Substitutions in an antibody Fv against a Caldilineaceae ester cyclase

The target was an ester cyclase from Caldilineaceae, possibly a single domain of it: MSIERTRTVMNRYWSADHGDVSMLADDVVFTLMPTGQESHGPEAVLNTLNEFYRAAFDAGVEPRMTIFDDGHAVFEGTFVGRHVGEFAGIPATGKTVHVPICIIYDVEDEQIKRARVYFELPVLMQQLTATTLPV

The starting design was an antibody Fv: VH: EVQLVESGGGLVKPGGSLKLSCAASGFTFSDEFMSWVRQSPEKRLEWVAEVLPDGTNTYYPDTLTGRFTISRDNAKNTLYLEMTSLRSEDTAMYYCASGKTGFIYWGQGTLVTVSA VL: DIVMTQSPSSLAVSVGEKVTMSCRSSQSLVNPFGLGGPVAWFQQKPGQSPKMLIYWASKRHSGVPDRFTGSGSGTDFTLTISSVQAEDLAVYYCKQSLLPITFGGGTKLEIK

The predicted pose of the binder on its target:
């Protein structure tokens, strides 16, 4: 995979309409690195992303940097999400969280084969559980 | 059928106070985020307040903090907005709205007019 | 606060024409998983309250006709009506869901 082909795949994926999994390989694996949770195959990946990033948070990512290499891409940014459903045993708080995130994608045969999602879970949990001062 | 019915609007002098109510039916009220959204005479929409399902977390834009208080009574399926120190720029149609990711259900609104 | 800027402020089209209107956020909100962002679209017909059309930038709310399509990522979000109908006469608003919640100024769609 050339850098140019890798960039093309990733730009299509990032601009894809809701639920388009055509860029994902049949044997794709997404890993949530703070917990080690893996999702295998396009349907499982989409289900996990919908439950985690739609049901728990109404969210986007403010980009900082993207890096492309032969068959690899890195997306670095800040997760900015509103906590609207249960996450890690915490009922919806309505808070907006700002959490650094880094995602590494492996691209083979014009498809995404793997994604590794890095963020600091303690940073997220602190923002969800922090108590606002009384005044 | 989901219904949200606002009441309590009217004509108020600047500096006055008013309490709006929203009666809800057709859904599980205690499961939903509830909000007030107002629409100015110029047709601009502005979010005013939000309260989470159990009533413990409330949110306001900075410009309204301290003047407006949202609350809910889950036993009566009713949402409230208490407004104090009213100004002419608070003149608007006030809507009751519901939904976690946006305002899926809207009432018909209650008009608040603040003028001397 | 995230400012949502809609354009155009108004437009007039004939029945059957395609319409695209835009909403630009002051903060870039990308979805690196292809799931859209915290952006919704509303339709307000004359004399009515607003009605949700689209949430998560691109997901149609239940009962919304297929001619309505939301798209976009980053700073640029769009609502497209593929073939305008007479009943689509309305003002269209976008909204972002982060606190404080903010709306765009609206796009008024008129039918020639």
């Amino acid at each position: 995979m050339s850098i140019e082909r890798t960039r093309t795949v990733m730009n299509r994926y990032w601009s894809a309409d809701h639920g388009d999994v055509s860029m994902l390989a049949d044997d794709v694996v997404f890993t949530l690195m703070p917990t080690g949770q893996e999702s295998h195959g396009p349907e499982a990946v989409l289900n996990t992303l919908n439950e985690f990033y739609r049901a728990a948070f109404d969210a986007g990512v403010e980009p900082r940097m993207t890096i492309f290499d032969d068959g690899h891409a890195v997306f670095e940014g800040t997760f900015v999400g509103r906590h609207v459903g249960e996450f890690a045993g915490i009922p919806a708080t309505g808070k907006t969280v700002h959490v650094p995130i880094c995602i590494i994608y492996d691209v083979e045969d014009e498809q995404i084969k793997r994604a590794r999602v890095y963020f600091e879970l303690p940073v997220l949990m602190q923002q969800l559980t922090a108590t606002t001062l009384p005044v | 059928e989901v219904q949200l019915v606002e009441s309590g609007g009217g004509l108020v002098k600047p500096g006055g106070s008013l309490k709006l109510s929203c009666a809800a039916s057709g859904f599980t009220f205690s499961d939903e985020f509830m909000s007030w959204v107002r629409q100015s005479p110029e047709k601009r929409l502005e979010w005013v307040a939000e309260v989470l399902p159990d009533g413990t977390n409330t949110y306001y834009p900075d410009t309204l903090t301290g003047r407006f208080t949202i609350s809910r009574d889950n036993a009566k399926n009713t949402l409230y907005l208490e407004m104090t120190s009213l100004r002419s720029e608070d003149t608007a149609m006030y809507y009751c709205a519901s939904g976690k990711t946006g305002f899926i259900y809207w009432g018909q609104g209650t008009l608040v007019t603040v003028s001397a | 606060d995230i400012v949502m800027t809609q354009s155009p402020s108004s437009l007039a089209v004939s029945v059957g024409e395609k319409v695209t209107m835009s909403c630009r956020s002051s903060q870039s909100l990308v979805n690196p998983f292809g799931l859209g962002g915290p952006v919704a679209w509303f339709q307000q017909k004359p004399g009515q309250s607003p009605k949700m059309l689209i949430y998560w930038a691109s997901k149609r709310h239940s009962g919304v006709p297929d001619r309505f399509t939301g798209s976009g990522s980053g700073t640029d979000f769009t609502l497209t009506i593929s073939s305008v109908q007479a009943e689509d006469l309305a003002v269209y608003y976008c909204k972002q869901s982060l606190l404080p919640i903010t709306f765009g100024g609206g796009t008024k769609l008129e039918i020639k």

Binder residues carry H: for the heavy chain or L: for the light, and unprefixed residues belong to the target. Numbering is sequential along each chain, without an antibody numbering scheme. All structures and outcomes here were computed, and none was measured.

At the start, CDR-L1 reached among hydrophobic target residues including Leu49, Tyr53, Val61 and Phe75. CDR-L3 lay against the strand residues Asp58, Val80, Gly81, Arg82 and Thr96. The heavy chain covered Val84 and the stretch from Ala92 to Gly94, and H:Glu50 formed a salt bridge with Arg82. Each step was compared with the working design, the best one found up to that point.

The first step, L:L99Y in CDR-L3, gave a far poorer predicted binder. L:Leu99 had packed against Arg82 while its backbone hydrogen-bonded to Thr96. The tyrosine kept the packing and added a hydrogen bond to Arg82, as did the backbone of L:Ser97, but both L:Tyr99 and L:Leu98 lost their hold on Thr96. The new bonds apparently could not make up for that, and the starting design was kept.

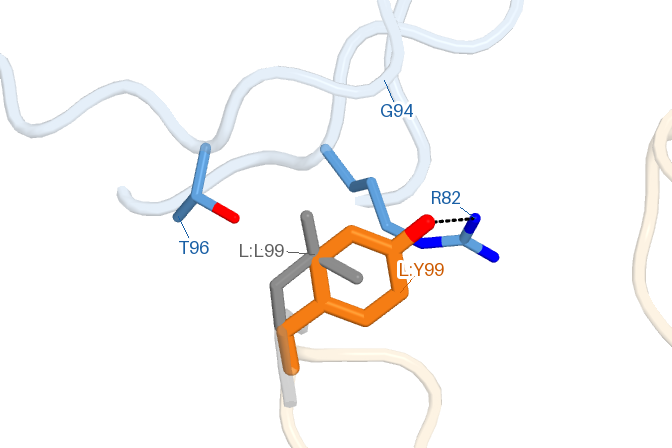
L:L99Y beside Arg82, Gly94 and Thr96, with the old side chain gray, the new one orange and target residues blue, as in every close-up. Dashes in these pictures mark polar contacts in a single prediction; the description keeps to bonds found in a majority of the models.

H:L52F, in CDR-H2, was also expected to hurt badly. The leucine had rested on Thr93 and Gly94, whereas the phenylalanine variant could not be placed on the target with confidence. Glycine exposes bare backbone, which may have left little room for a rigid ring. The leucine stayed.

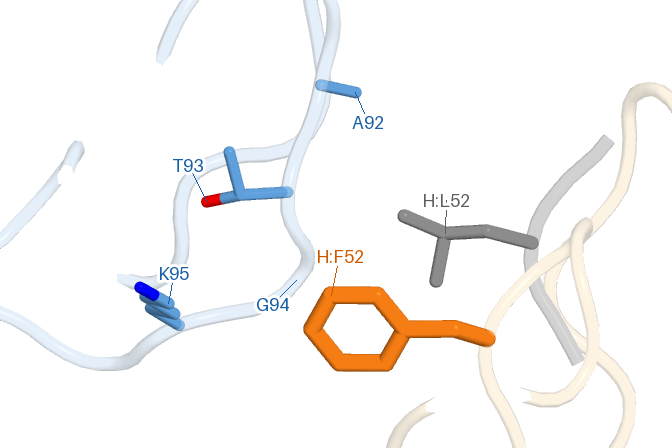
H:L52F with Ala92, Thr93, Gly94 and Lys95.

With L:F33L in CDR-L1, the Fv became a better predicted binder. The phenylalanine had packed against Phe30, Leu49, Tyr53, Ile103 and Val117. The leucine kept Leu49 but otherwise lay against Tyr13, Val21 and Met23, and its backbone hydrogen-bonded to those of Tyr13 and Gly19. Nearby, L:Pro32 traded Val61 and Phe75 for Tyr13 and Tyr53, and L:Asn31 gained a hydrogen bond to the backbone of Ala59. The smaller side chain seems to have let the loop settle differently, pairing its backbone while staying in hydrophobic surroundings. This became the working design.

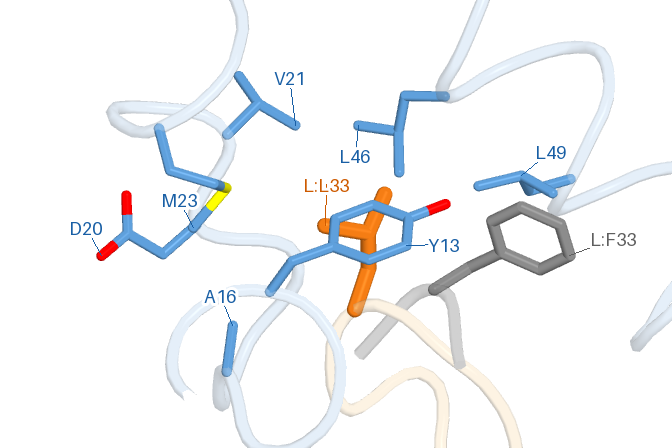
L:F33L, with the old binder laid onto the new pose, among Tyr13, Ala16, Asp20, Val21, Met23, Leu46 and Leu49.

Next, H:K100L in CDR-H3 produced a much poorer predicted binder and was discarded. Lysine and leucine both packed against Val84. Elsewhere, H:Phe33 moved from Val84 to Gly94, H:Leu52 lost Gly94, and L:Ser28 lost a hydrogen bond to the backbone of Val61, although L:Val30 gained Pro63. These small shifts did not clearly explain so large a decline.

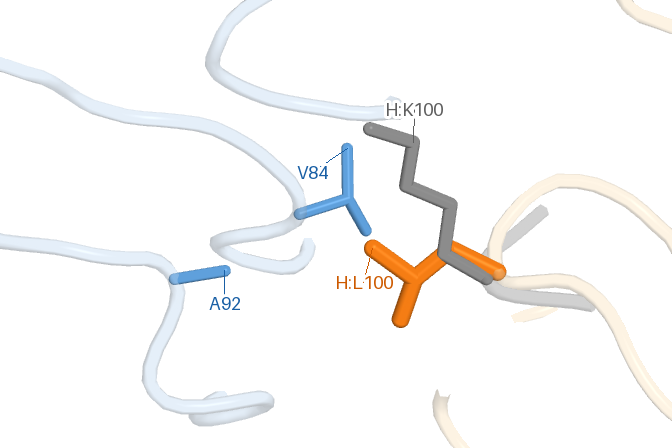
H:K100L next to Val84 and Ala92.

L:P32E was expected to do considerable harm. The proline had packed against Tyr13 and Tyr53 from the tip of CDR-L1, while the glutamate only grazed these and other largely hydrophobic residues. L:Leu33 also lost its backbone bond to Tyr13 and its contact with Val21. A charge is costly to bury, and removing proline probably loosened the loop too. The proline was retained.

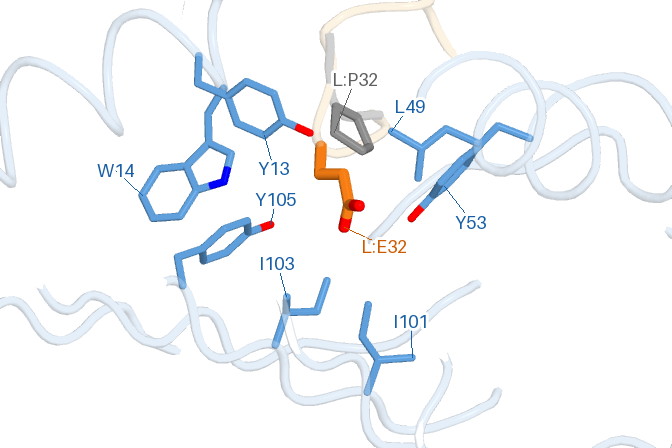
L:P32E among Tyr13, Trp14, Leu49, Tyr53, Ile101, Ile103 and Tyr105.

In CDR-H1, H:F33Y made a far poorer predicted binder. The phenylalanine had sat against Val84 and Ala92, and with tyrosine no reliable pose emerged. The only addition was a hydroxyl, which perhaps lacked either space or a hydrogen-bonding partner. The working design was unchanged.

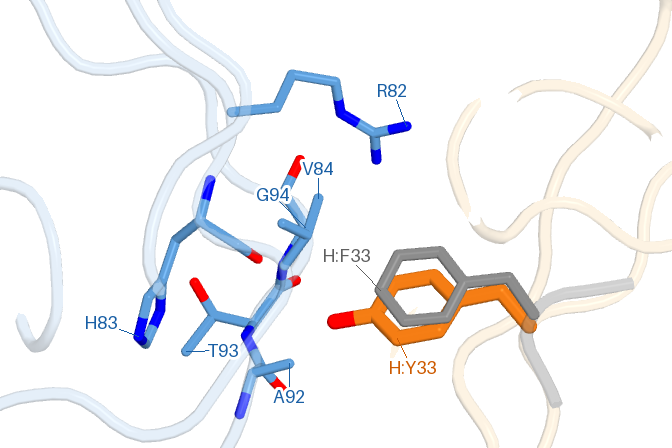
H:F33Y, laid onto the earlier design's pose, with Arg82, His83, Val84, Ala92, Thr93 and Gly94.

H:L52H likewise lowered predicted binding sharply and was set aside. The leucine's packing on Thr93 and Gly94 gave way to an uncertain placement of the Fv. Histidine is smaller and more polar than phenylalanine, so their shared result suggested that ring shape was the trouble.

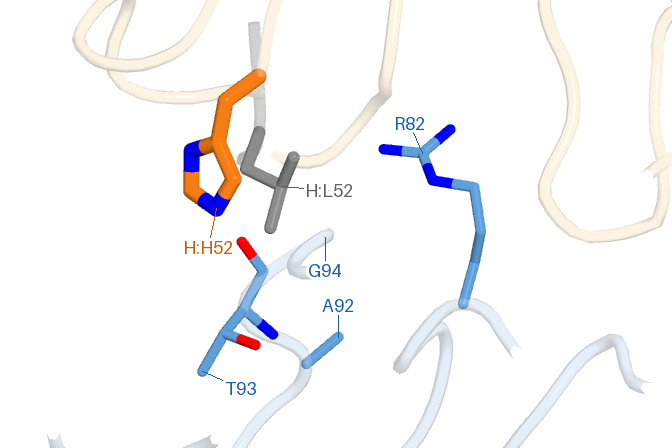
H:L52H near Arg82, Ala92, Thr93 and Gly94.

L:L29F, in CDR-L1, was expected to help. The leucine had only brushed Ala59 and Gly60, but the phenylalanine packed against Val80. L:Val30 gained contacts with Trp14 and Pro63, while L:Ser28 gave up its hydrogen bond to Val61. The larger side chain probably reached nonpolar surface that leucine had left unused. It joined L:F33L in the working design.

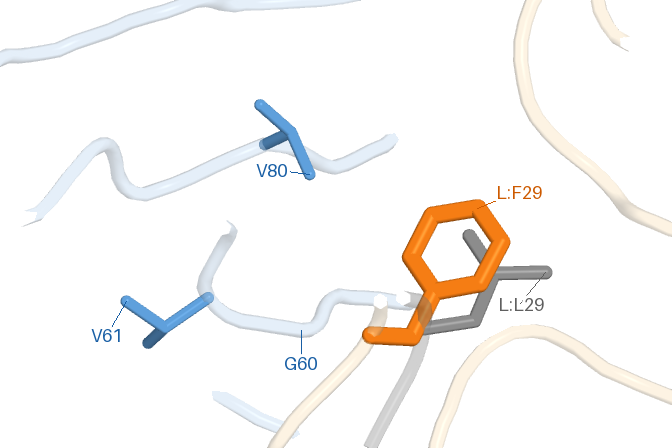
L:L29F with Gly60, Val61 and Val80.

A far poorer predicted binder came from L:L98Y in CDR-L3. The tyrosine preserved the leucine's packing on Val80, Gly81 and Thr96 and added hydrogen bonds to the backbones of Gly60 and Val80. However, L:Phe29 lost Val80, L:Val30 lost Trp14, and L:Leu33 lost its backbone bond to Tyr13. The ring may have crowded CDR-L1, at a cost greater than its local gains. It was not adopted.

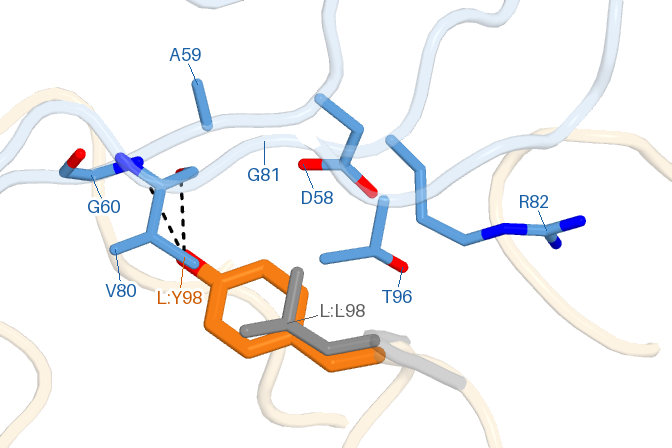
L:L98Y with Asp58, Ala59, Gly60, Val80, Gly81, Arg82 and Thr96.

L:G34D, in CDR-L1, left predicted binding about the same. The glycine had made a backbone hydrogen bond with Ala16. The aspartate instead touched Asp17 and bonded to Arg54 through its backbone, while L:Leu33 lost Leu46. The exchange appeared roughly even, and the glycine remained.

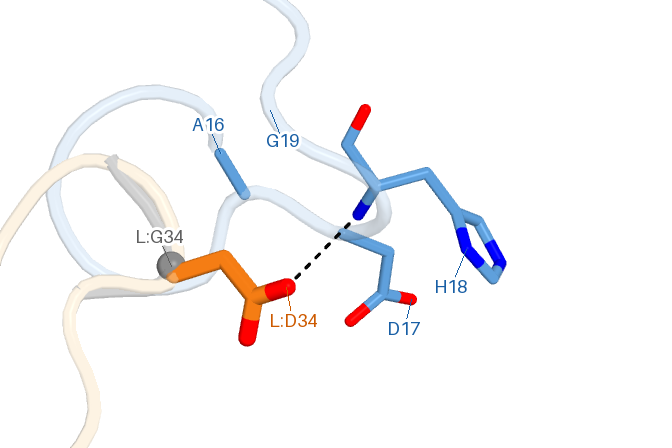
L:G34D beside Ala16, Asp17, His18 and Gly19.

H:L52F, tried again on the current working design, was once more a much poorer predicted binder. This time there was a pose to inspect: the ring kept the leucine's contact with Thr93 but lost Gly94, and L:Leu33 lost Leu46. That was consistent with a ring fitting this surface badly, and the substitution was dropped.

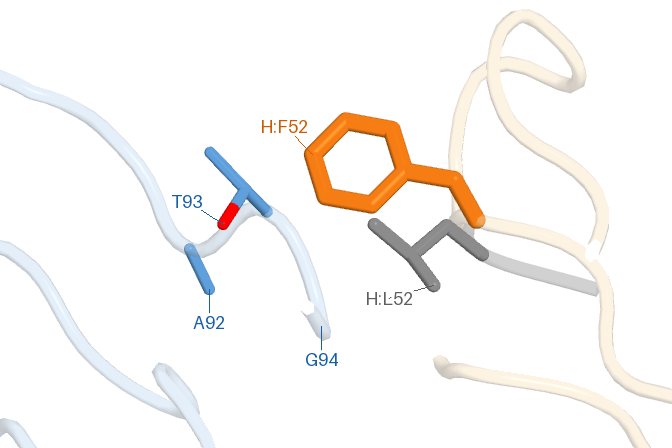
H:L52F with Ala92, Thr93 and Gly94.

At the same position, H:L52M was expected neither to help nor to hurt. Methionine packed against both Thr93 and Gly94, just as leucine did. A flexible, nonpolar side chain could apparently follow this stretch where the rings could not. With nothing gained, leucine was kept.

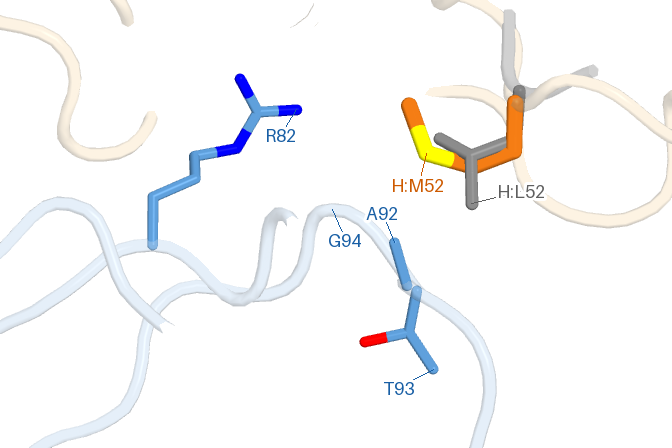
H:L52M near Arg82, Ala92, Thr93 and Gly94.

L:S28Y, in CDR-L1, yielded a poorer predicted binder and was not carried forward. The serine had been only lightly in touch with Val61, Glu62 and Pro63, and the tyrosine packed against Pro63. Aromatic rings often pair well with proline, so the contacts did not account for the loss.

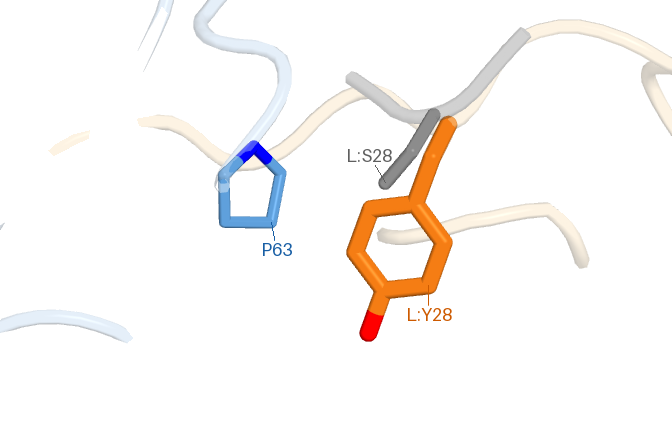
L:S28Y next to Pro63.

Predicted binding hardly moved with H:T101Y in CDR-H3. The threonine had just skimmed Asp58, whereas the tyrosine packed against Asp58 and Val84 and hydrogen-bonded to the backbone of Arg54. H:Lys100 gained packing on Val84, and L:Leu33 lost Leu46. There was evidently room for a ring, but the added contacts brought no net benefit, so the threonine stayed.

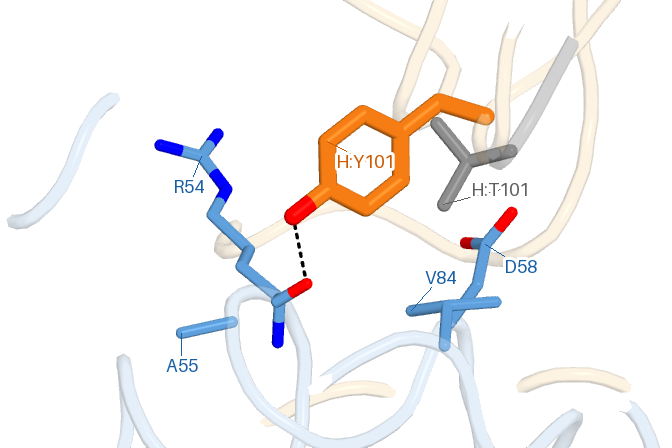
H:T101Y with Arg54, Ala55, Asp58 and Val84.

L:L98A was expected to hurt severely and was rejected. Where leucine had covered Val80, Gly81 and Thr96, alanine scarcely reached Thr96, and L:Phe29 again lost Val80. Together with the tyrosine result, this suggested that the position needed enough bulk to cover the strands without disturbing CDR-L1.

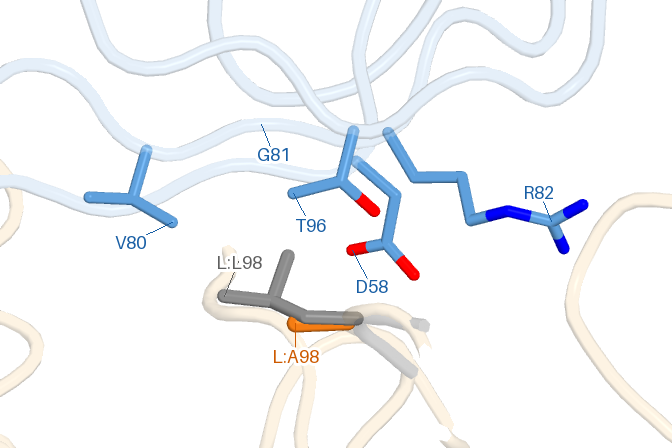
L:L98A with Asp58, Val80, Gly81, Arg82 and Thr96.

L:N31Y, in CDR-L1, gave a better predicted binder. The asparagine's hydrogen bond to the backbone of Ala59 was replaced by packing of the tyrosine against Tyr53. In these largely hydrophobic surroundings, contact between aromatic side chains was plausibly worth more than the polar bond. The substitution entered the working design.

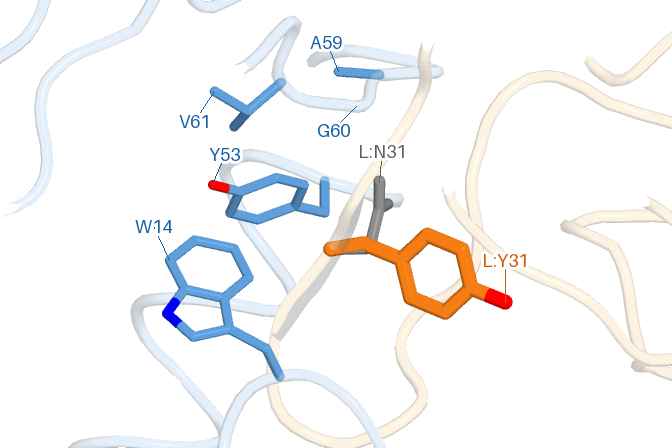
L:N31Y among Trp14, Tyr53, Ala59, Gly60 and Val61.

The best design overall carried L:L29F/N31Y/F33L, all in CDR-L1. It was a far better predicted binder than the starting Fv, and its interface was modelled with confidence.

Its sequence was: VH: EVQLVESGGGLVKPGGSLKLSCAASGFTFSDEFMSWVRQSPEKRLEWVAEVLPDGTNTYYPDTLTGRFTISRDNAKNTLYLEMTSLRSEDTAMYYCASGKTGFIYWGQGTLVTVSA VL: DIVMTQSPSSLAVSVGEKVTMSCRSSQSFVYPLGLGGPVAWFQQKPGQSPKMLIYWASKRHSGVPDRFTGSGSGTDFTLTISSVQAEDLAVYYCKQSLLPITFGGGTKLEIK

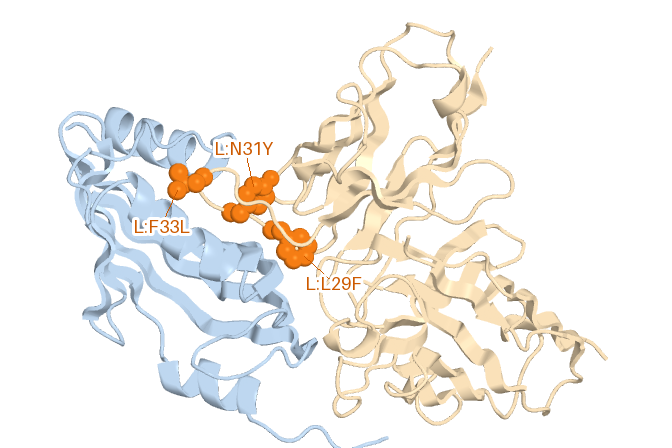
The whole final complex, with the target pale blue, the binder pale orange and the side chains that differ from the start as orange spheres.

Against this target, the predictions favored a hydrophobic CDR-L1 with side chains matched to each spot: aromatic L:Phe29 on Val80, aromatic L:Tyr31 on Tyr53, rigid and uncharged L:Pro32 by Tyr13 and Trp14, and aliphatic L:Leu33 among Tyr13, Val21, Met23, Leu46 and Leu49. Backbone hydrogen bonds to Tyr13, Ala16, Arg54 and Val61 accompanied that packing.

Beyond that loop, they favored keeping leucines at L:98 and L:99 over the strands bearing Val80, Arg82 and Thr96, phenylalanine at H:33 by Val84 and Ala92, lysine rather than leucine at H:100, and leucine or methionine at H:52 on Thr93 and Gly94. The H:Glu50 salt bridge to Arg82 and the L:Ser97 hydrogen bond to Asp58 were present in both the starting and final designs, but were never tested by substitution.

The predictions argued against rings at H:52, tyrosine at H:33, L:28, L:98 or L:99, alanine at L:98 and glutamate at L:32. Extra hydrogen bonds alone did not improve predicted binding, so the models favored judging each new contact together with what its neighbors lost.